# Editing an antibody against ribosomal protein S8

Lysine is an awkward thing to bind, with a charged tip that wants water or an acid and a greasy stem that prefers hydrocarbon. This site on ribosomal protein S8, from an unclassified Nitzschia, set several lysines among acids and exposed hydrophobic strand residues, so an antibody Fv had to reconcile charge with packing. The structures here were modeled, not measured, and every effect on binding should be read as a prediction.

Target: MITDRISYIITRIKNAVTIKHEILIFSFTKISLSIFRIFKKEGFIKDFKISPNNKKLIILLKYEKISNKPMFKKIKQISKPSLRTYMSSNKLSKLLDHNGITLLSTSKGILTNKRAKELHLGGEILCYIW

Starting Fv: VH: EVQLQQSGPELVQPGASVKISCKTSGYDLTDNHIHWVKQSHGKSLEWIGGIWHGYDSTSYKQSFKDKATLTVDKSSSTAYMELNSLTSEDSAVYYCATFLFDYWGQGTLVTVSA VL: DILLTQSPAILSVSPGERVSFSCRASQSVEEAFHWFQQRINGSPRLLIEYGDDLASGIPSRFSGSGSGTDFTLTINSVESEDIADYYCQQLMSRPKTFGSGTKLEIK

A model of the two together, with the target as the first chain:
């Protein structure tokens, strides 16, 4: 279930940034790659690499230069196994009024709310990152 | 293919400074980190610090904060480490390495004369 | 700082023997862990990356195992070209740290 994968990723990130780790390693999956590609583009992580044997995804964590605080200020899972949450494309503008990004699972894959609106796609709301 | 080419050996006087270069090919310094590592004769490897120019991110091991200065010149694809106020304890081989330590320079021997 | 304890300091073996190198981290580094070979007058050479992945161009007689705190490098059948110092490294946290090394000698 995608909601279980999101929960795992969020928990791993929160734990790693609390103790100021520089690297976080996951088993490689297409879903995790999609999420961390977005996180790099949005500036929440330094970078990611795929191991040579394609078994591992290596995440380079990012911290504010002066304060040393995590770039992830708040991460909230929205759709959970107990209550799956969806939103149509015409309602995505409500999410753009918030100072963060929302990840959606759409027919075109994992997208931000901004990108999903541009493509006129709705989907399952995975998490909110501020 | 990634290659890191370091500047040649240095023989320097105590109290002087030295600047070691690490020229990269196949490795974009605007998007990648370079590490610097010290190895005293017959001793283990010691991380000095790293620089990621594209994110204006430089980090140092505490013991090297006042000893080493890391810079990058992206136009020449070259990373630099300057060591100041040299003493005999700074005599070592110095390496540059890629972000994940999969590629290393050939090493630069620095000898601080007695 | 994450301390890496390598044991033993010196391994002396005959050609063709199996040999294992041990490295223990003072706290979990998950899979952010490498093994290096360094021949006399040479640069460190990556052997095993991320705990158990054989690096490009490394002979299959080398293997790595472990995750978290306890890591092992194994040479299935030692050859004379394997005479070198071997170092473990963690890259989980700053400062990046290396073990003190294990010297491999051939009897």
């Amino acid at each position: 279930m995608i909601t279980d994968r999101i929960s795992y990723i969020i928990t791993r990130i929160k734990n790693a940034v609390t103790i100021k780790h520089e690297i976080l390693i996951f088993s490689f999956t297409k879903i995790s790659l999609s999420i961390f590609r977005i996180f790099k583009k949005e500036g929440f992580i330094k970078d990611f690499k795929i191991s040579p044997n394609n078994k591992k995804l290596i995440i380079l964590l990012k911290y504010e230069k002066i304060s040393n605080k995590p770039m992830f200020k708040k991460i909230k899972q929205i759709s959970k196994p107990s209550l799956r949450t969806y939103m149509s494309s015409n309602k995505l503008s409500k999410l753009l009024d918030h100072n963060g990004i929302t990840l959606l699972s759409t027919s075109k894959g994992i997208l931000t709310n901004k990108r999903a609106k541009e493509l006129h796609l709705g989907g399952e709301i995975l998490c909110y990152i501020w | 293919e990634v290659q890191l080419q370091q500047s040649g050996p240095e023989l320097v006087q105590p109290g002087a400074s030295v600047k070691i270069s690490c020229k990269t090919s196949g490795y974009d310094l605007t998007d990648n980190h370079i590490h610097w590592v010290k190895q005293s004769h017959g001793k283990s490897l010691e991380w000095i610090g790293g620089i990621w120019h594209g994110y204006d991110s430089t980090s140092y091991k505490q013991s090297f904060k006042d000893k080493a200065t890391l810079t990058v010149d992206k136009s020449s694809s070259t990373a630099y480490m300057e060591l100041n106020s040299l003493t005999s304890e700074d005599s070592a081989v110095y390496y540059c390495a890629t972000f994940l330590f999969d590629y290393w320079g050939q090493g630069t021997l620095v000898t601080v004369s007695a | 700082d994450i301390l890496l304890t390598q044991s033993p300091a010196i391994l002396s073996v005959s050609p063709g023997e199996r040999v294992s190198f041990s490295c223990r981290a003072s706290q979990s580094v998950e899979e952010a862990f490498h093994w290096f070979q360094q021949r006399i007058n040479g640069s460190p050479r990556l052997l095993i990356e991320y705990g158990d992945d054989l690096a490009s161009g490394i002979p299959s007689r080398f293997s790595g195992s472990g995750s978290g705190t306890d890591f092992t490098l194994t040479i299935n059948s030692v050859e004379s070209e394997d005479i070198a110092d071997y170092y473990c490294q963690q890259l989980m946290s700053r400062p990046k740290t290396f073990g003190s090394g294990t010297k491999l000698e051939i009897k």

Numbering runs sequentially along each chain. Antibody residues are marked heavy or light, and unmarked residues are the target's. Each mutant was compared with the template, the best design up to that point.

## Light Y50F and light K96R

Light Y50, in CDR-L2, lay against I25, S51, K56 and I58 and made a backbone hydrogen bond with K56. Light K96, in CDR-L3, paired with E22. The mutant was predicted to bind about as well as the template, which stayed. Phenylalanine gave up only S51, and arginine kept the salt bridge, suggesting that the tyrosine hydroxyl mattered little.

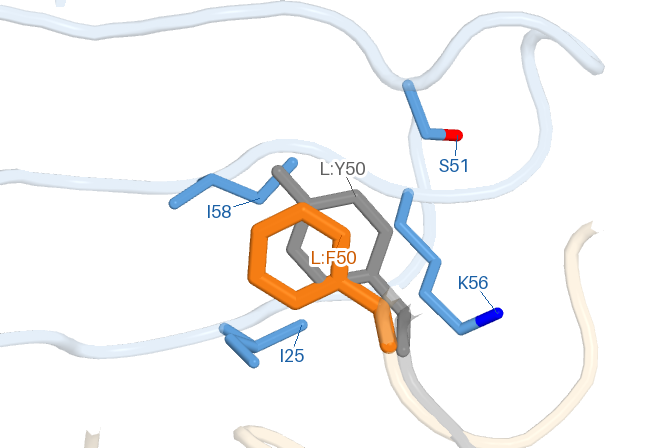
Light Y50F beside I25, S51, K56 and I58, with the old side chain gray, the new one orange and target residues blue. Only one of the repeated predictions is pictured each time, with dashes for its possible hydrogen bonds; some don't hold up in repeat predictions, and the text doesn't count them.

## Heavy S57N and heavy L100K

Heavy S57, in CDR-H2, grazed K46, while heavy L100, in CDR-H3, rested against K49. Together the edits were predicted to destabilize the complex severely. No reliable pose emerged, so there were no contacts to read. Placing a lysine beside K49 may have been repulsive, though the asparagine could not be excused.

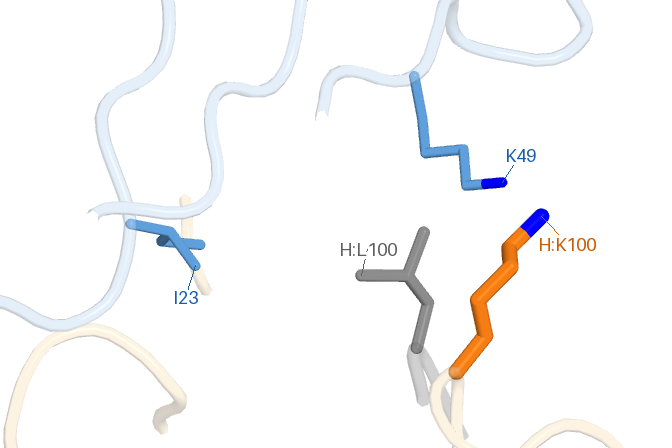
Heavy L100K with I23 and K49.

## Heavy D56E and light S93E

Heavy D56, in CDR-H2, held K65 by a salt bridge and a backbone hydrogen bond. Light S93, in CDR-L3, brushed H21 and E22. Predicted binding was essentially unchanged, and neither edit was kept. Heavy E56 retained only the backbone bond, light E93 skimmed H21, and light A32 reached I23. The lost salt bridge was perhaps worth little, as is common for solvent-exposed pairs.

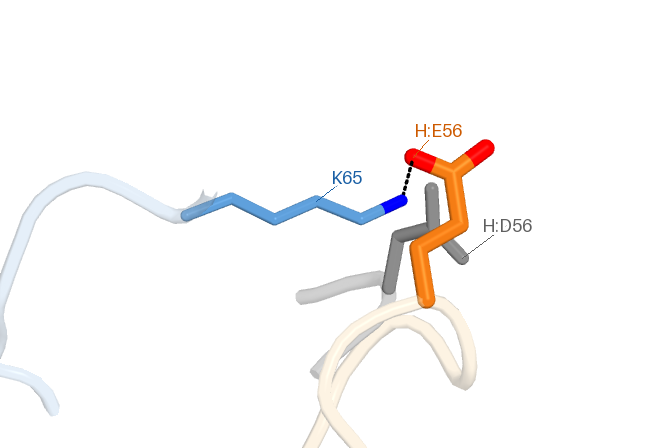
Heavy D56E with K65.

## Light M92I

Light M92, in CDR-L3, leaned on H21 and bonded backbone to backbone with E22 and I23. This single edit was predicted to bind far better, and the mutant became the template. Isoleucine kept the H21 contact and the E22 bond but lost the bond to I23, so the contacts did not explain the gain. A β-branched side chain, less flexible than methionine, may have steadied the loop in an extended shape.

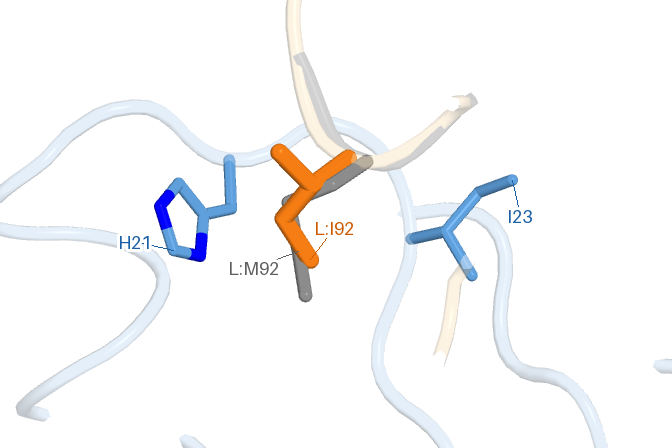
Light M92I with H21 and I23.

## Heavy D56N and light Y50G

Heavy D56 now only grazed K65, whereas light Y50 covered I25, K56 and I58. The mutant was predicted to bind far worse and could not be placed with confidence. Removing the ring from a hydrophobic patch seemed a likelier cause than neutralizing a marginal acid, although the edits were not separated.

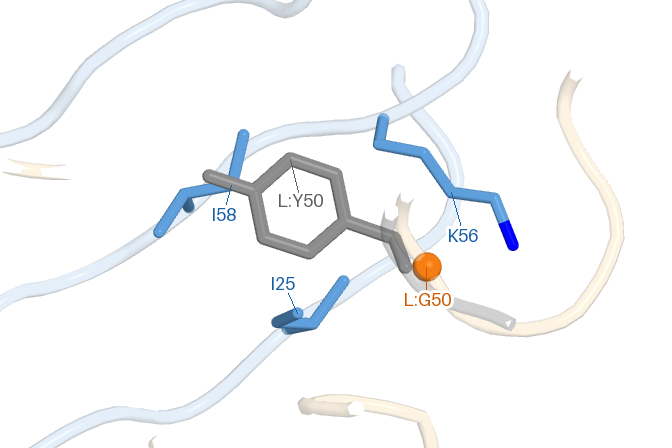
Light Y50G with I25, K56 and I58.

## Light S93H

Light S93 made only glancing contact with H21 and E22. Histidine there was predicted to destabilize the complex. It did press against H21, but added contact need not be favorable: a rigid ring might have disturbed the neighboring backbone pairing with E22.

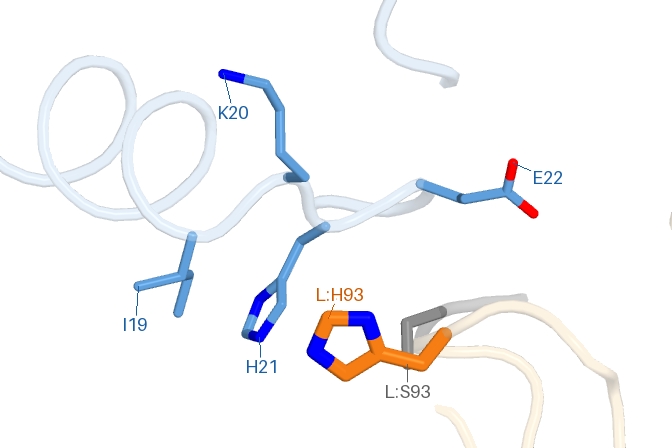
Light S93H with I19, K20, H21 and E22.

## Heavy D56T, heavy F99L and light D53Y

Heavy D56 skimmed K65, and heavy F99, in CDR-H3, touched K49 and L60. Light D53, in CDR-L2, hydrogen-bonded to N53 and lay along K56, forming a salt bridge. Worse binding was predicted for the three together. Heavy T56 stayed marginal, heavy L99 kept only L60, and light Y53 met only N53. K56 gained a salt bridge to light E31 but lost its packing with light Y50. Perhaps the bulky new tyrosine fitted this loop poorly.

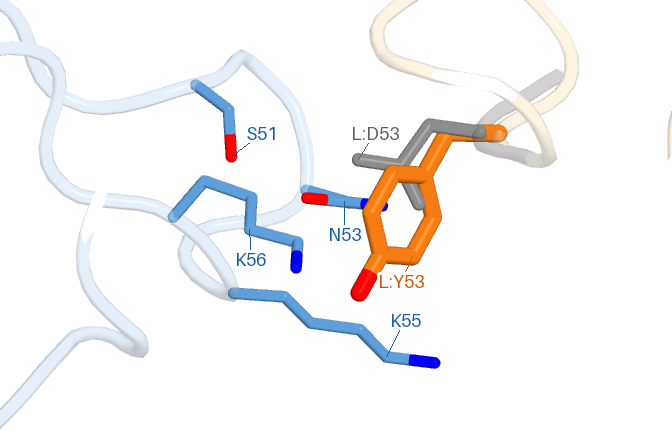
Light D53Y with S51, N53, K55 and K56.

## Light A32V, light Y50K and light D52Y

Light A32, in CDR-L1, just reached I25. Light Y50 covered I25, K56 and I58, and light D52 paired with K56. The combination was predicted to destabilize the complex greatly. Light V32 reached both I23 and I25, but light K50 lacked the backbone bond to K56, light Y52 hardly met that lysine, and contacts with P52 and N53 disappeared. Removing an acid and adding a base beside K56 probably outweighed any extra packing.

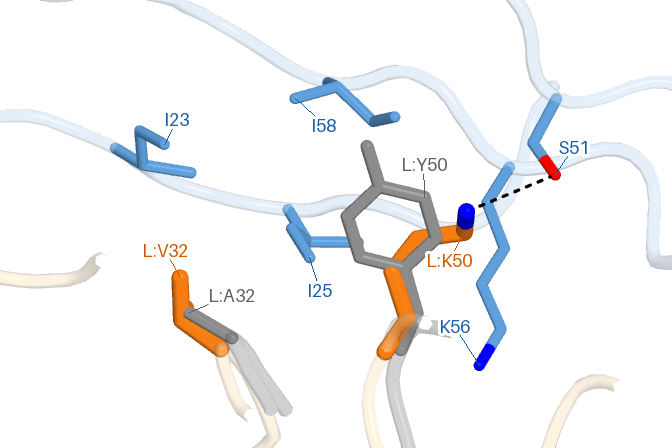
Light Y50K and light A32V with I23, I25, S51, K56 and I58.

## Heavy L29F and heavy D31S

Neither of these CDR-H1 residues had a lasting contact with the target. The mutant was predicted to bind better, and both edits entered the template. Heavy F29 still stood clear of the target, while heavy S31 lightly touched D47. Serine may have relieved repulsion between aspartates, or phenylalanine may have supported the loop from within.

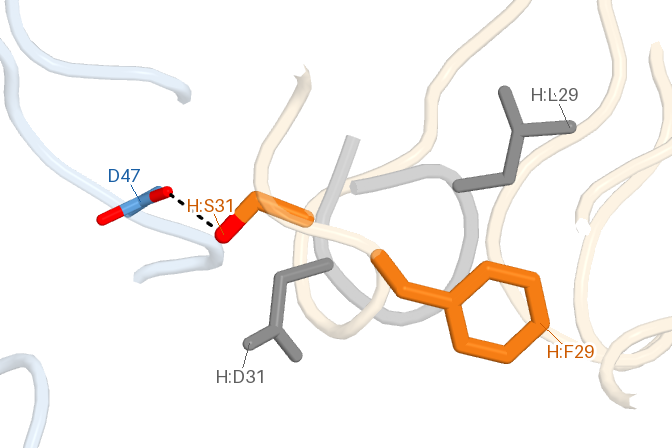
Heavy L29F and heavy D31S with D47.

## Light Y50V and light S93P

Light Y50 still spanned I25, K56 and I58, and light S93 brushed K20, H21 and E22. This pair was predicted to bind much worse. Valine kept the tyrosine's partners and backbone bond, proline grazed H21, and the K56 salt bridge passed from light D53 to light E31. Those changes hardly explained so large a loss. Valine may have covered the patch too thinly, or proline may have distorted CDR-L3.

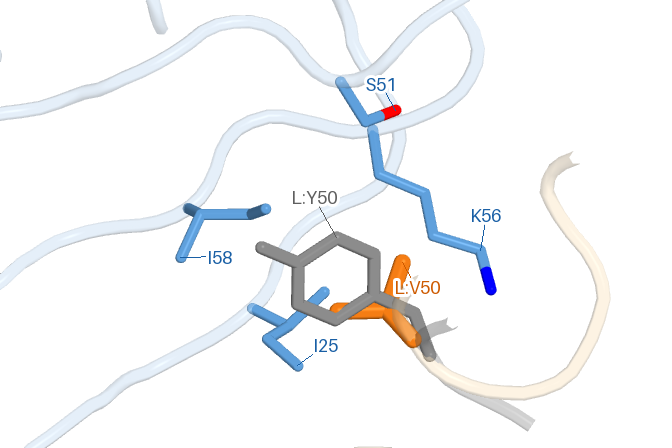
Light Y50V with I25, S51, K56 and I58.

## Heavy S31M, light L91F and light I92F

Heavy S31 skimmed D47. In CDR-L3, light L91 touched I23, while light I92 touched H21 and I23 and paired with the E22 backbone. Strong destabilization of the complex was predicted. Heavy M31 found no steady partner. The rings met I23 and H21, but the E22 backbone bond vanished, as did the bond between light Y50 and K56. Adjacent phenylalanines probably crowded the interface, and new CDR-H1 contacts with F48 and K49 did not compensate.

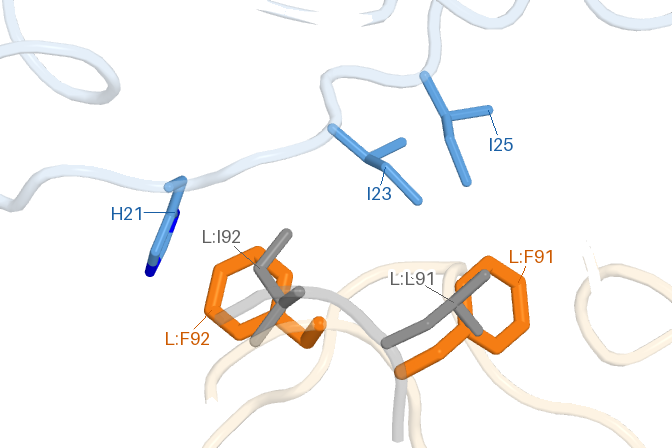
Light I92F and light L91F with H21, I23 and I25.

## Heavy S31P, heavy L100V and light E31D

Heavy S31 grazed D47, heavy L100 lay against K49 and I58, and light E31, in CDR-L1, brushed I25 and K56. The mutant was predicted to bind neither better nor worse, so the template stood. Proline left D47, valine kept K49, and aspartate skimmed only I25. A smaller hydrophobe apparently sufficed beside the K49 stem.

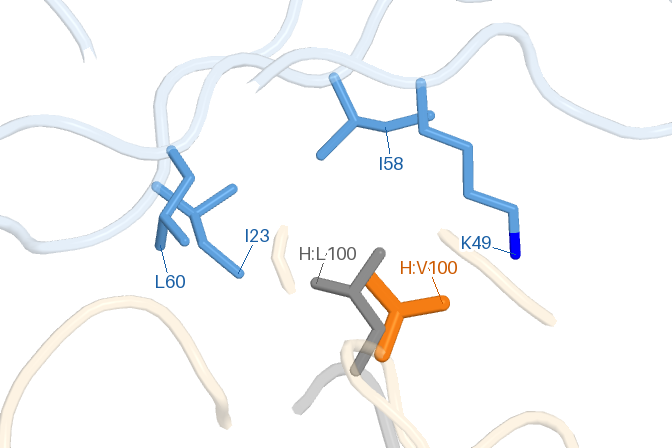
Heavy L100V with I23, K49, I58 and L60.

## Light Y50K and light S93T

Light Y50 had its usual hold on I25, K56 and I58, and light S93 lay loosely by K20, H21 and E22. Binding was predicted to be far worse. Threonine reproduced the serine's contacts. Lysine reached the same partners as tyrosine but lost the backbone bond, and light D53 let go of N53. With light D52 intact this time, suspicion fell more squarely on the positive charge at light 50.

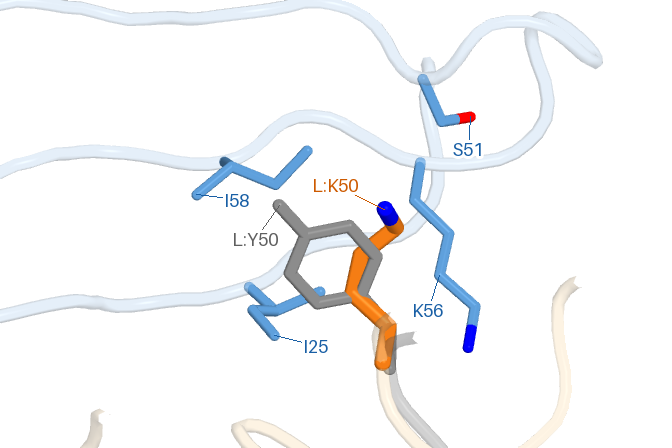
Light Y50K with I25, S51, K56 and I58.

## Heavy F99L

Heavy F99 rested against L60. Leucine made no appreciable difference to predicted binding and was not adopted. It kept the L60 contact, so a ring seemed unnecessary here. By inference, the earlier loss involving this edit owed more to light D53Y or heavy D56T.

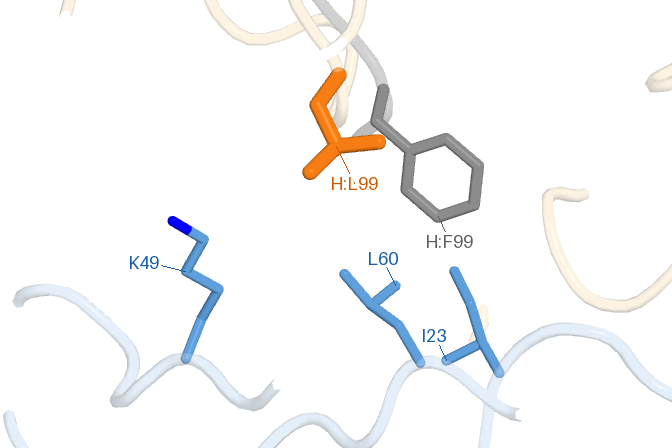
Heavy F99L with I23, K49 and L60.

## Light A32I and light E49L

Light A32 touched I23, and light E49, a framework residue, lay against P52. These edits were predicted to destabilize the complex. Isoleucine added I25, leucine kept P52, and light E31 gained contacts with I25 and K56. However, packing was lost between heavy L100 and K49 and between light D53 and K56. Extra bulk may have shifted the fit, or the basic surface may have missed the acid.

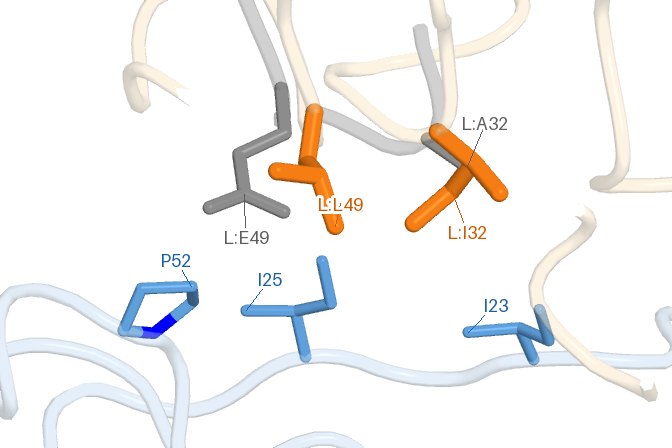
Light A32I and light E49L with I23, I25 and P52.

## Heavy F99T, light D53V and light R94S

Heavy F99 touched L60, light D53 engaged N53 and K56, and light R94, in CDR-L3, formed a salt bridge with E22. The trio was predicted to stabilize the complex and became the template. Threonine scarcely reached L60, but valine nestled against S51, P52, N53 and K56, and serine hydrogen-bonded to E22 through side chain and backbone. Light E31 paired with K56, which light Y50 no longer lay against, and heavy S57 met K65. Compact side chains may have allowed a closer fit, although no edit could be credited alone.

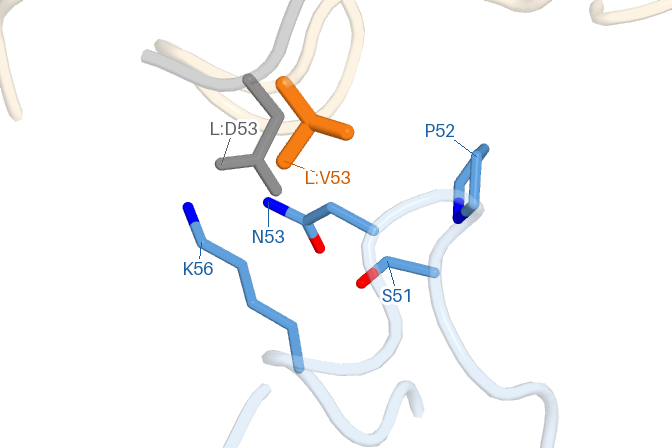
Light D53V with S51, P52, N53 and K56.

## Heavy Y55D and light L91I

Heavy Y55, in CDR-H2, lay along K62 and K65, with a backbone bond to K65, and light L91 touched I23. The mutant was predicted to bind much like the template, which was retained. Aspartate kept that bond but lost the packing, heavy D56 lost its own bond to K65, and isoleucine still met I23. An acid near these lysines may have offset the missing ring.

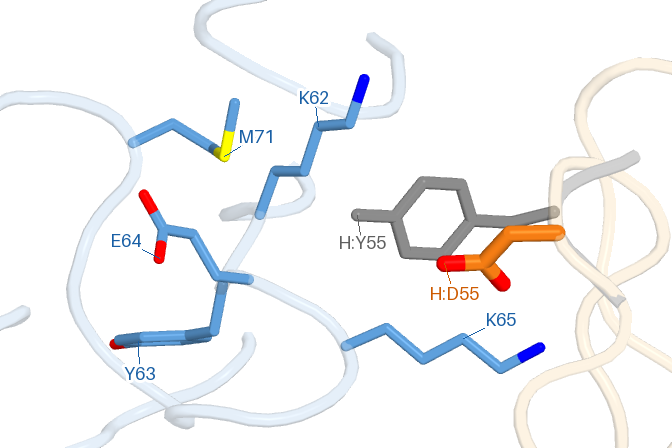
Heavy Y55D with K62, Y63, E64, K65 and M71.

## What the target wants from a binder

The best design carried heavy L29F, D31S and F99T with light D53V, M92I and R94S. Its interface was modeled with confidence, and it was predicted to bind far better than the starting Fv.

Final Fv: VH: EVQLQQSGPELVQPGASVKISCKTSGYDFTSNHIHWVKQSHGKSLEWIGGIWHGYDSTSYKQSFKDKATLTVDKSSSTAYMELNSLTSEDSAVYYCATTLFDYWGQGTLVTVSA VL: DILLTQSPAILSVSPGERVSFSCRASQSVEEAFHWFQQRINGSPRLLIEYGDVLASGIPSRFSGSGSGTDFTLTINSVESEDIADYYCQQLISSPKTFGSGTKLEIK

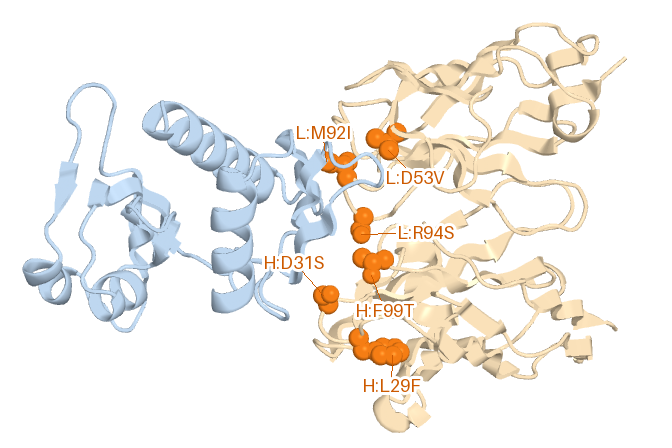
The whole final complex, with the target pale blue, the binder pale orange and side chains that differ from the start as orange spheres.

The predictions favored an aromatic ring at light 50 over I25 and I58, and isoleucine at light 92 beside H21, with its backbone paired to E22. Aliphatic residues suited light 91 against I23 and heavy 100 against K49. In the best design, light E30, E31 and D52 met R12 and K56, light K96 met E22, and heavy W52 lay along K46 and K62. Compact residues were favored, though only in combinations: valine at light 53, and serine at light 94 and heavy 31, facing E22 and D47. Heavy 55, 56 and 99 appeared tolerant.

The predictions disfavored histidine at light 93. They also disfavored mutants that removed the ring at light 50, put lysine beside K49 or K56, enlarged light 32, or placed aromatics at light 53 or at light 91 and 92, although each of these came with other edits. More contact did not reliably mean better predicted binding.